# A nanobody against ripening-related protein 2

Target, ripening-related protein 2 from Solanaceae: MACSNTLTVEAQRHKKPDGKEGKFSPAVSGRRKAILTINDFGKGGGGGGPSECSGKYYDNSIPIVALSTGWYSKGKRCFEKITIYANGKSTKAMVVDECDTSRGCRNNIVDASEAVWKALGVPKKDWGWLEIFWSD

Starting nanobody (VHH): QLQLVESGGGLVQPGGSLRLSCAASGFTITYYWMAWVRQPHGKGLEYIATIRSFSGKTYYSDSVKGRFTISRDNAKNTLYLQMNSLKPEDTAMYYCARLGRSNPDSIDYKGQGTQVTVSS

Predicted complex (target, then binder):
């Protein structure tokens, strides 16, 4: 059911952080622009069943992510680490789950545990929705 | 197993106040954008107040800004709407909504609602 005003998320959206259009620097080659979201990977977390890669729930102190369906790549990235870049920092996180685009997930999501947000040093005011880059 | 249960609606005179509650179960509300939306009889849904996952930053429609306050109690897994200076045009069914974690422009779940009627 769609509401007449979806005012908060679009008002918070920032312009592309790379600053240049039509020209790709080597520093962004192989990096993918994404939105970092936050997930409770624990039992009772409300995102549905256990993780798609393992059939397990995880403690949110572990640096783990779910990736949008195309990046999840039918499980090919399961248990592989990716590098996430934000706030002038980077951190590694293990892929454990799919953010299912058939269930409403956008196609550009890295859905991360609290541990990832903390490791990147993101101020709490920016938690839950942040433009980031990631690489294999 | 997911549930959102609203309460606290009722009949109130213009200028009065009400506090709505929304008890959430089956998920941790801190992890989601949460919203109050309302539907006046015969009209569409209107987002009126939103609270951002984790940070708790709040946003309001112009129609309620300054009069309504969204808040949450993470320990009780409960969302609130304090409504002050109520007007007849605030009469509506009020719903608690969980927005998409990875698509917060859309509603994942909506409760059954609680009626607020503002009249003398």
């Amino acid at each position: 059911m769609a509401c007449s005003n979806t005012l908060t998320v679009e008002a918070q959206r920032h312009k592309k952080p790379d600053g240049k259009e039509g020209k790709f620097s080597p520093a962004v080659s192989g990096r993918r622009k994404a939105i970092l979201t936050i997930n409770d990977f624990g039992k009772g977390g409300g995102g549905g069943g256990p993780s798609e890669c393992s059939g397990k729930y995880y403690d949110n102190s572990i640096p783990i992510v779910a990736l949008s369906t195309g990046w999840y790549s039918k499980g090919k990235r399961c248990f592989e680490k990716i590098t996430i870049y934000a706030n002038g920092k980077s951190t590694k996180a293990m892929v454990v789950d799919e953010c299912d685009t058939s269930r409403g997930c956008r196609n550009n999501i890295v859905d991360a545990s609290e541990a990832v947000w903390k490791a990147l040093g993101v101020p709490k005011k920016d938690w839950g929705w942040l433009e980031i880059f990631w690489s294999d | 197993q997911l549930q959102l249960v609203e309460s606290g609606g009722g009949l109130v005179q213009p200028g009065g106040s009400l506090r709505l509650s929304c008890a959430a179960s089956g998920f941790t509300i801190t992890y989601y954008w949460m919203a109050w939306v309302r539907q006046p009889h015969g009209k569409g849904l209107e987002y009126i107040a939103t609270i951002r996952s984790f940070s708790g930053k709040t946003y309001y429609s112009d129609s309620v800004k300054g009069r309504f306050t969204i808040s949450r109690d993470n320990a009780k897994n409960t969302l609130y709407l304090q409504m002050n200076s109520l007007k007849p045009e605030d009469t509506a069914m009020y719903y608690c909504a969980r927005l998409g974690r990875s698509n917060p422009d859309s509603i994942d779940y909506k409760g059954q609602g609680t009626q607020v009627t503002v009249s003398s």

The target site combines strand residues, including Thr37, Ile38 and Asp111, with loops carrying Gly44 to Gly47, Arg103 to Arg106 and Trp127 to Trp129. Numbering is sequential along each chain and follows no antibody scheme.

All structures and binding outcomes here are predicted, not measured. Each design is compared with the template, the best design so far, and its swaps carry forward only if it becomes the new template.

## The CDR loops and the target's strands and tryptophans

Q: Is R52Y/R101Y likely to improve, impair or maintain binding?

A: It likely impairs binding severely. In the template, CDR2's Arg52 hydrogen-bonds to the backbone of target Asp126, Trp127 and Trp129, while CDR3's Arg101 forms a salt bridge with target Asp111. The tyrosine design finds no reliable pose, perhaps for want of these charged hydrogen-bond donors.

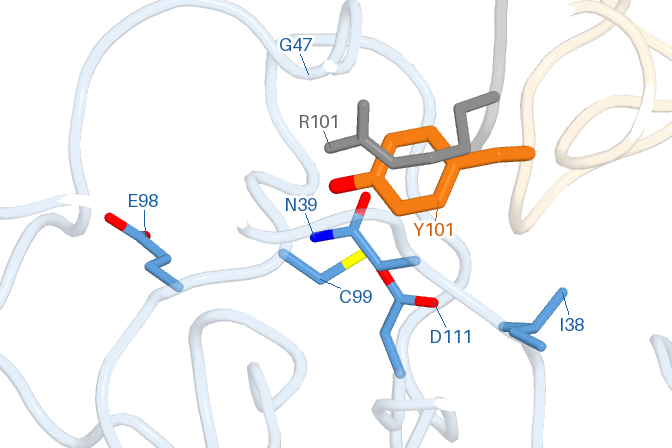
R101Y near target Ile38, Asn39 and Asp111, with the old side chain gray, the new one orange and target residues blue. Throughout, dashed lines are the polar contacts of just the one model drawn; a bond that most other predictions lack is treated as absent in the text.

Q: How does predicted affinity change with S55T/S102R?

A: It falls sharply. Binder Ser55 rests against target Lys125, and binder Ser102 sits against target Cys105 and Ile109 while hydrogen-bonding to Thr37. The new design cannot be placed with confidence, and arginine may be too large here.

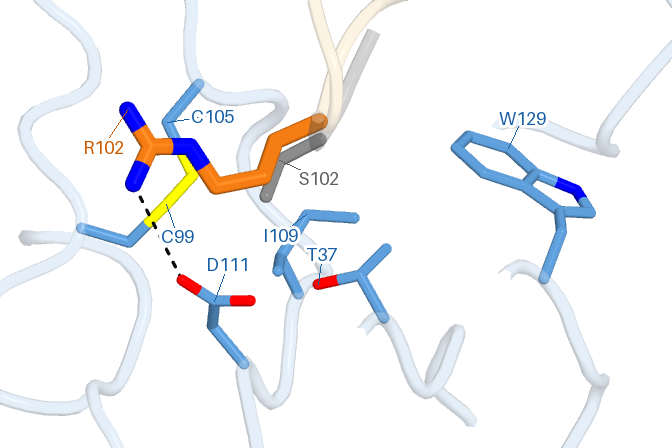
S102R among target Thr37, Cys105 and Ile109.

Q: Would W33F/D105E be preferred over the template?

A: Yes, it is predicted to bind better and becomes the template. As the pose shifts, CDR1 position 33 trades target Val9 for Trp129. Binder Glu105 keeps the salt bridge to target Arg106 without aspartate's closeness to target Glu10. Aromatic packing, reduced repulsion or both may help.

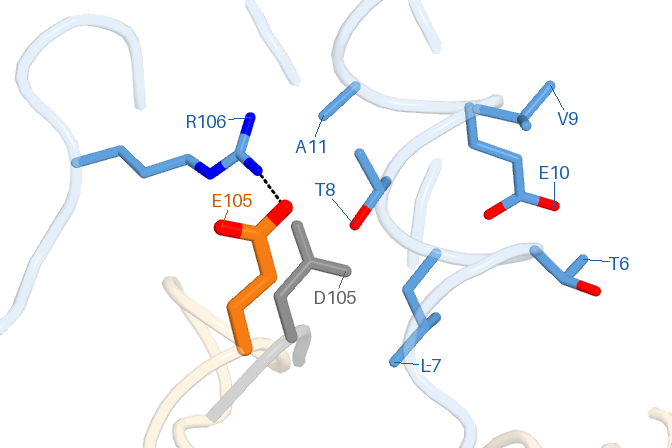
D105E near target Glu10 and Arg106.

Q: Is F33G/S53Y beneficial, detrimental or neutral?

A: It is predicted to be strongly detrimental, with no dependable pose. Glycine removes the ring lying against target Trp129, while tyrosine adds bulk where binder Ser53 only grazes target Trp127 and Gly128. Either could spoil the fit.

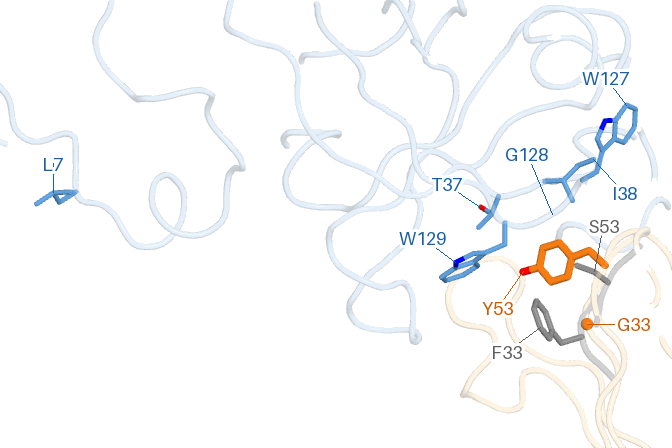
S53Y and F33G near target Trp127, Gly128 and Trp129.

Q: Does K57E/S102G reduce affinity?

A: No, predicted affinity increases, and this becomes the template. CDR2 position 57 has no lasting target contact before or after. Binder Gly102 gives up serine's packing but keeps the backbone hydrogen bond to target Arg106, and binder Arg52 regains a bond to target Trp127. Glycine may let the loop settle more easily, though the charge reversal could also contribute.

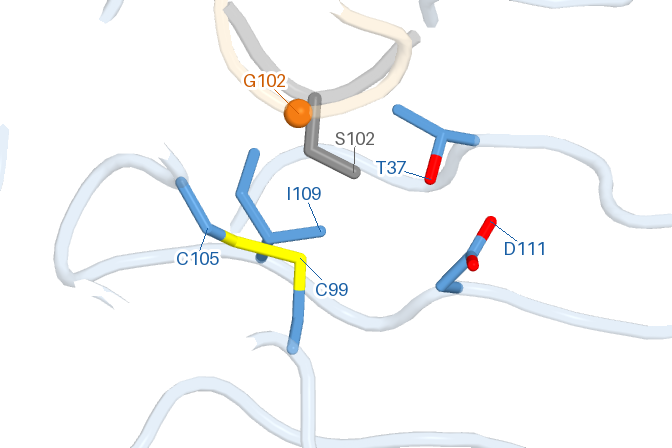
S102G beside target Thr37, Cys105 and Ile109.

## Around target Ile38 and Gly128

Q: Should F54E/N103W improve, impair or maintain binding?

A: It is expected to impair binding greatly, and no convincing pose emerges. Binder Phe54 nestles against target Ile38, Lys124, Trp127 and Gly128, a largely nonpolar surface that probably suits glutamate poorly. Tryptophan also replaces binder Asn103, which hydrogen-bonds to the backbone of target Gly104.

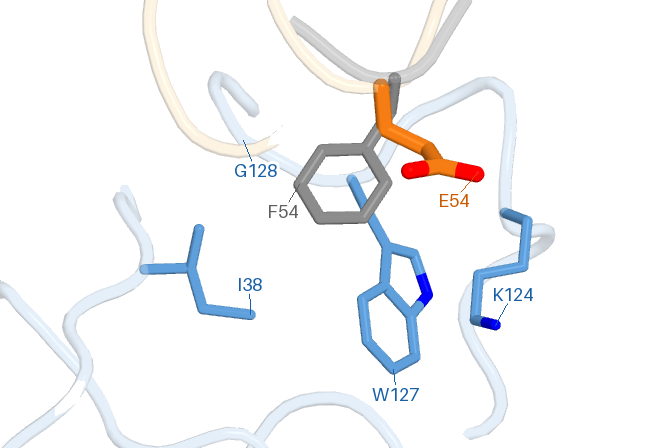
F54E laid onto the template's pose, beside target Ile38, Lys124, Trp127 and Gly128.

Q: What happens to predicted affinity with T30S/G100P?

A: It drops steeply. Neither binder position has a steady target contact before or after, so direct contacts do not explain this. Proline may distort CDR3: the pose shifts, and binder Phe54 leaves target Gly128.

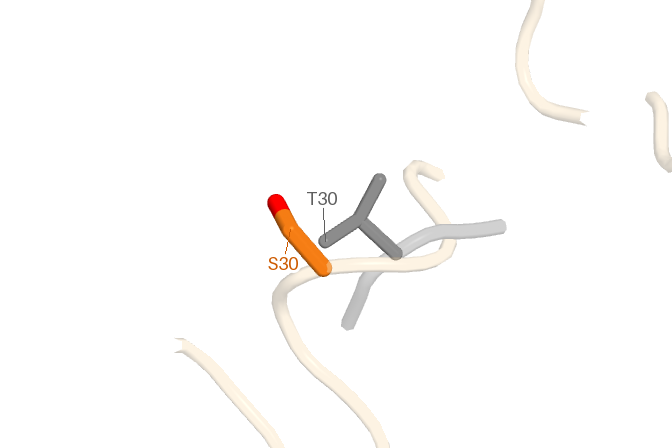
T30S, with no target residue close enough to draw.

Q: Would Y31E/S53R engage the target better than the template?

A: No, the template is predicted to bind far better. Binder Tyr31 lies against target Ile38, Asn39 and Asp40, where glutamate could lose packing and meet a like charge. Arginine may also crowd target Trp127 and Gly128. The new pose is too uncertain to tell.

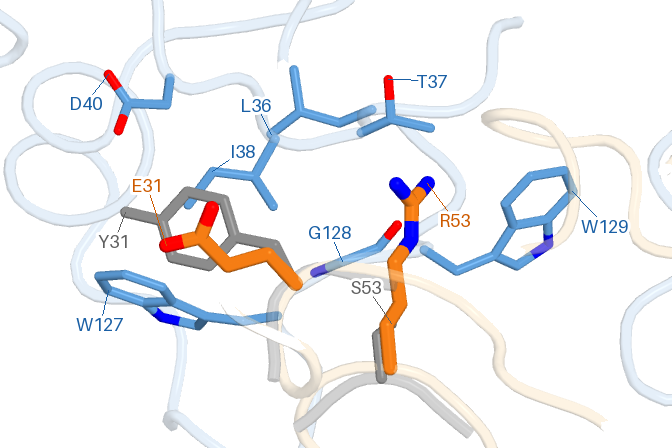
Y31E and S53R laid onto the template's pose, near target Ile38, Asp40 and Trp127.

Q: Which label fits S53E/G102L: beneficial, detrimental or neutral?

A: Detrimental, by prediction. In a shifted pose, binder Glu53 gains a salt bridge to target Arg13, and binder Leu102 touches target Thr37 and Cys105. However, position 102 loses its backbone bond to target Arg106, and binder Phe33 and Arg52 lose contacts with target Trp129. These losses seem to outweigh the gains.

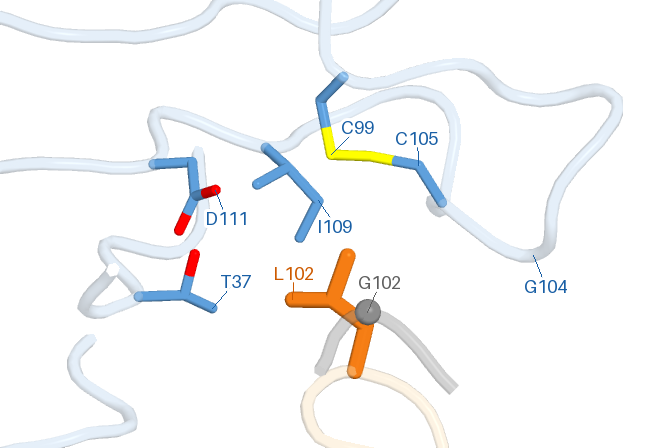
G102L near target Thr37, Cys105 and Ile109.

## The binder's arginines and CDR3

Q: Does Y32L/R101V weaken binding?

A: Yes, predicted affinity decreases greatly. Binder Leu32 lacks tyrosine's hydrogen bond to the backbone of target Gly46. Binder Val101 cannot reproduce arginine's bonds to target Asn39 and Asp111. As the pose moves, it takes over binder Gly102's backbone bond to target Arg106, suggesting that the loop slips out of register.

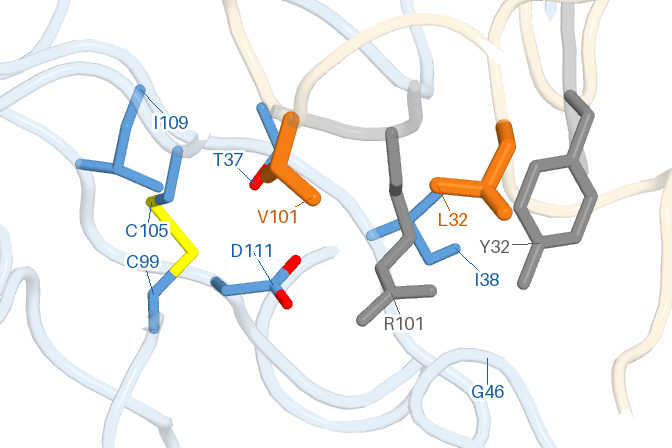
R101V and Y32L near target Thr37, Gly46 and Asp111.

Q: Is R52Y/E105K expected to improve, impair or maintain binding?

A: It is expected to impair binding severely. The pose shifts, and binder Tyr52 loses arginine's bonds to the backbone of target Trp127 and Trp129. Binder Lys105 cannot form a salt bridge with the similarly charged target Arg106 and touches target Ser4 instead. Both losses plausibly matter.

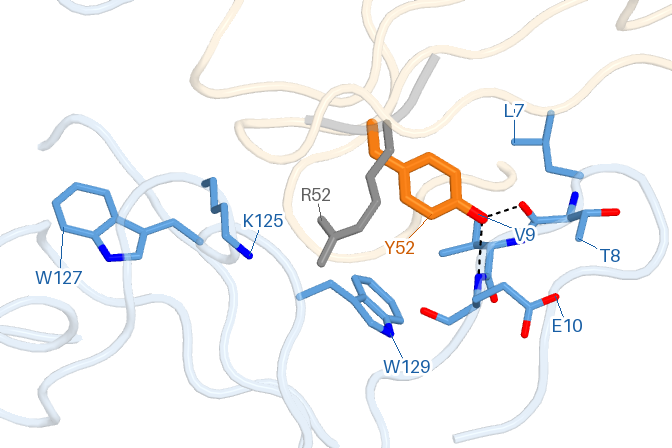
R52Y near target Lys125, Trp127 and Trp129.

Q: How does predicted affinity respond to Y59F/G102W?

A: It falls a long way. Binder position 59, at the end of CDR2, moves from target Leu7 to Thr8. Binder Trp102 packs broadly, including against target Thr37, Cys99 and Ile109, and still bonds to target Arg106. Yet binder Phe33, Phe54 and Asn103 all lose contacts in the altered pose, suggesting that the ring fits at their expense.

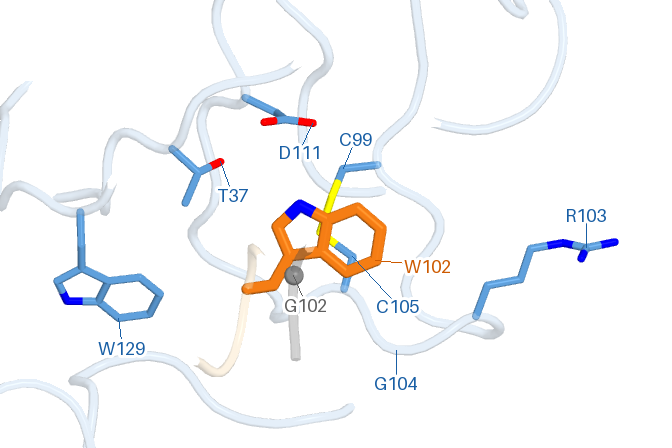
G102W among target Thr37, Cys99 and Cys105.

Q: Would R101S/E105G be favored over the template?

A: No, the template is modelled to bind better. The pose shifts, binder Ser101 only brushes target Asp111, and binder Gly105 has no side chain to pair with target Arg106. The missing salt bridges are a likely cause.

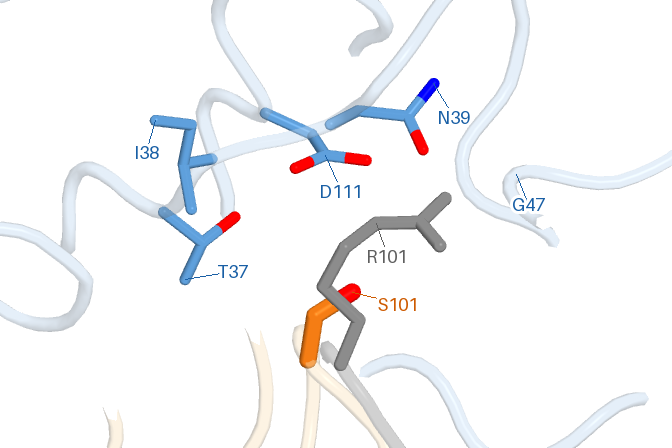
R101S near target Ile38, Asn39 and Asp111.

Q: Does G100F/S106I count as beneficial, detrimental or neutral?

A: It is predicted to be beneficial and becomes the template. Neither original CDR3 residue holds a steady target contact. Now binder Phe100 covers target Gly104 and Cys105, and binder Ile106 also meets that glycine. The added nonpolar packing probably helps, though the swaps' contributions cannot be separated.

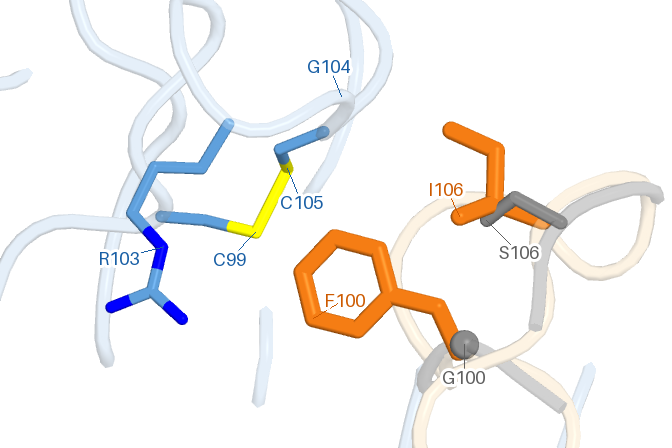
G100F and S106I beside target Gly104 and Cys105.

Q: Does Y31F/G102N lower affinity?

A: Yes, computed affinity decreases sharply. Binder Phe31 loses tyrosine's contact with target Ile38. Binder Asn102 keeps its backbone bond and adds hydrogen bonds to target Thr37 and Asp111. But the pose shifts, and binder Arg98 and Arg101 lose their bonds to target Gly46 and Gly47, which may cost more than asparagine adds.

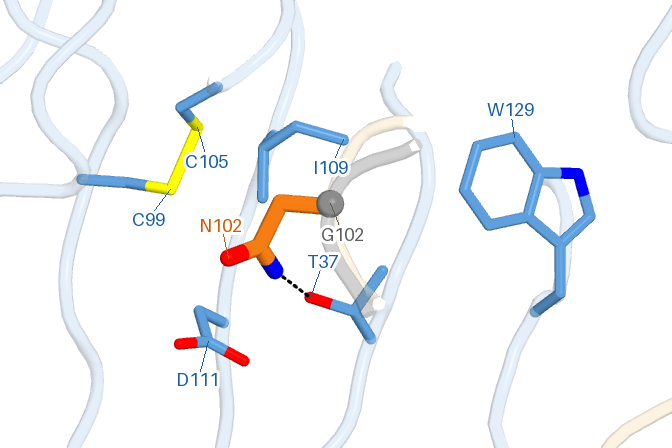
G102N near target Thr37, Cys105 and Asp111.

## The whole interface

The best design carries W33F/K57E/G100F/S102G/D105E/S106I. It has a confidently modelled interface and is predicted to bind far better than the starting nanobody.

Final sequence: QLQLVESGGGLVQPGGSLRLSCAASGFTITYYFMAWVRQPHGKGLEYIATIRSFSGETYYSDSVKGRFTISRDNAKNTLYLQMNSLKPEDTAMYYCARLFRGNPEIIDYKGQGTQVTVSS

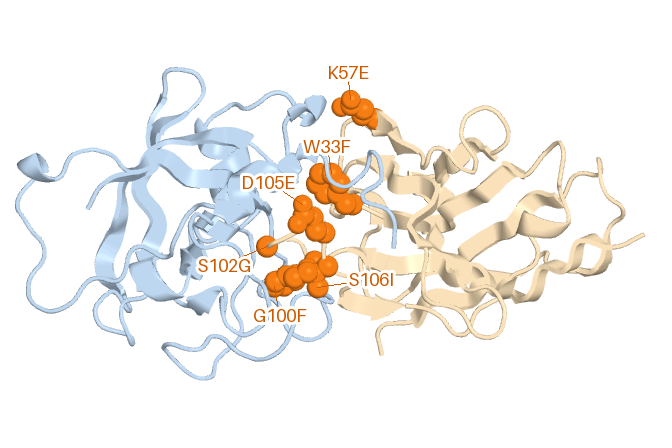
The final complex, with the target pale blue, the binder pale orange and side chains that differ from the start as orange spheres.

Because the swaps come in pairs, preferences at single positions are inferences. In the binder's CDR3, the predictions favor arginine at 101 for target Asn39 and Asp111, and glycine at 102 for backbone pairing with target Arg106. They also favor nonpolar side chains at 100 and 106 over target Gly104, asparagine at 103 and glutamate at 105.

In the other loops, they favor binder Arg52 for the backbone of target Trp127 and Trp129, with aromatic binder residues Tyr31, Phe33 and Phe54 covering those tryptophans and target Ile38.

The predictions disfavor designs that replace binder Arg52 or Arg101, enlarge positions 53 or 102, put proline at 100, or put glutamate at 31 or 54. Extra contacts at one position appear to be a poor trade when they unseat the surrounding loops.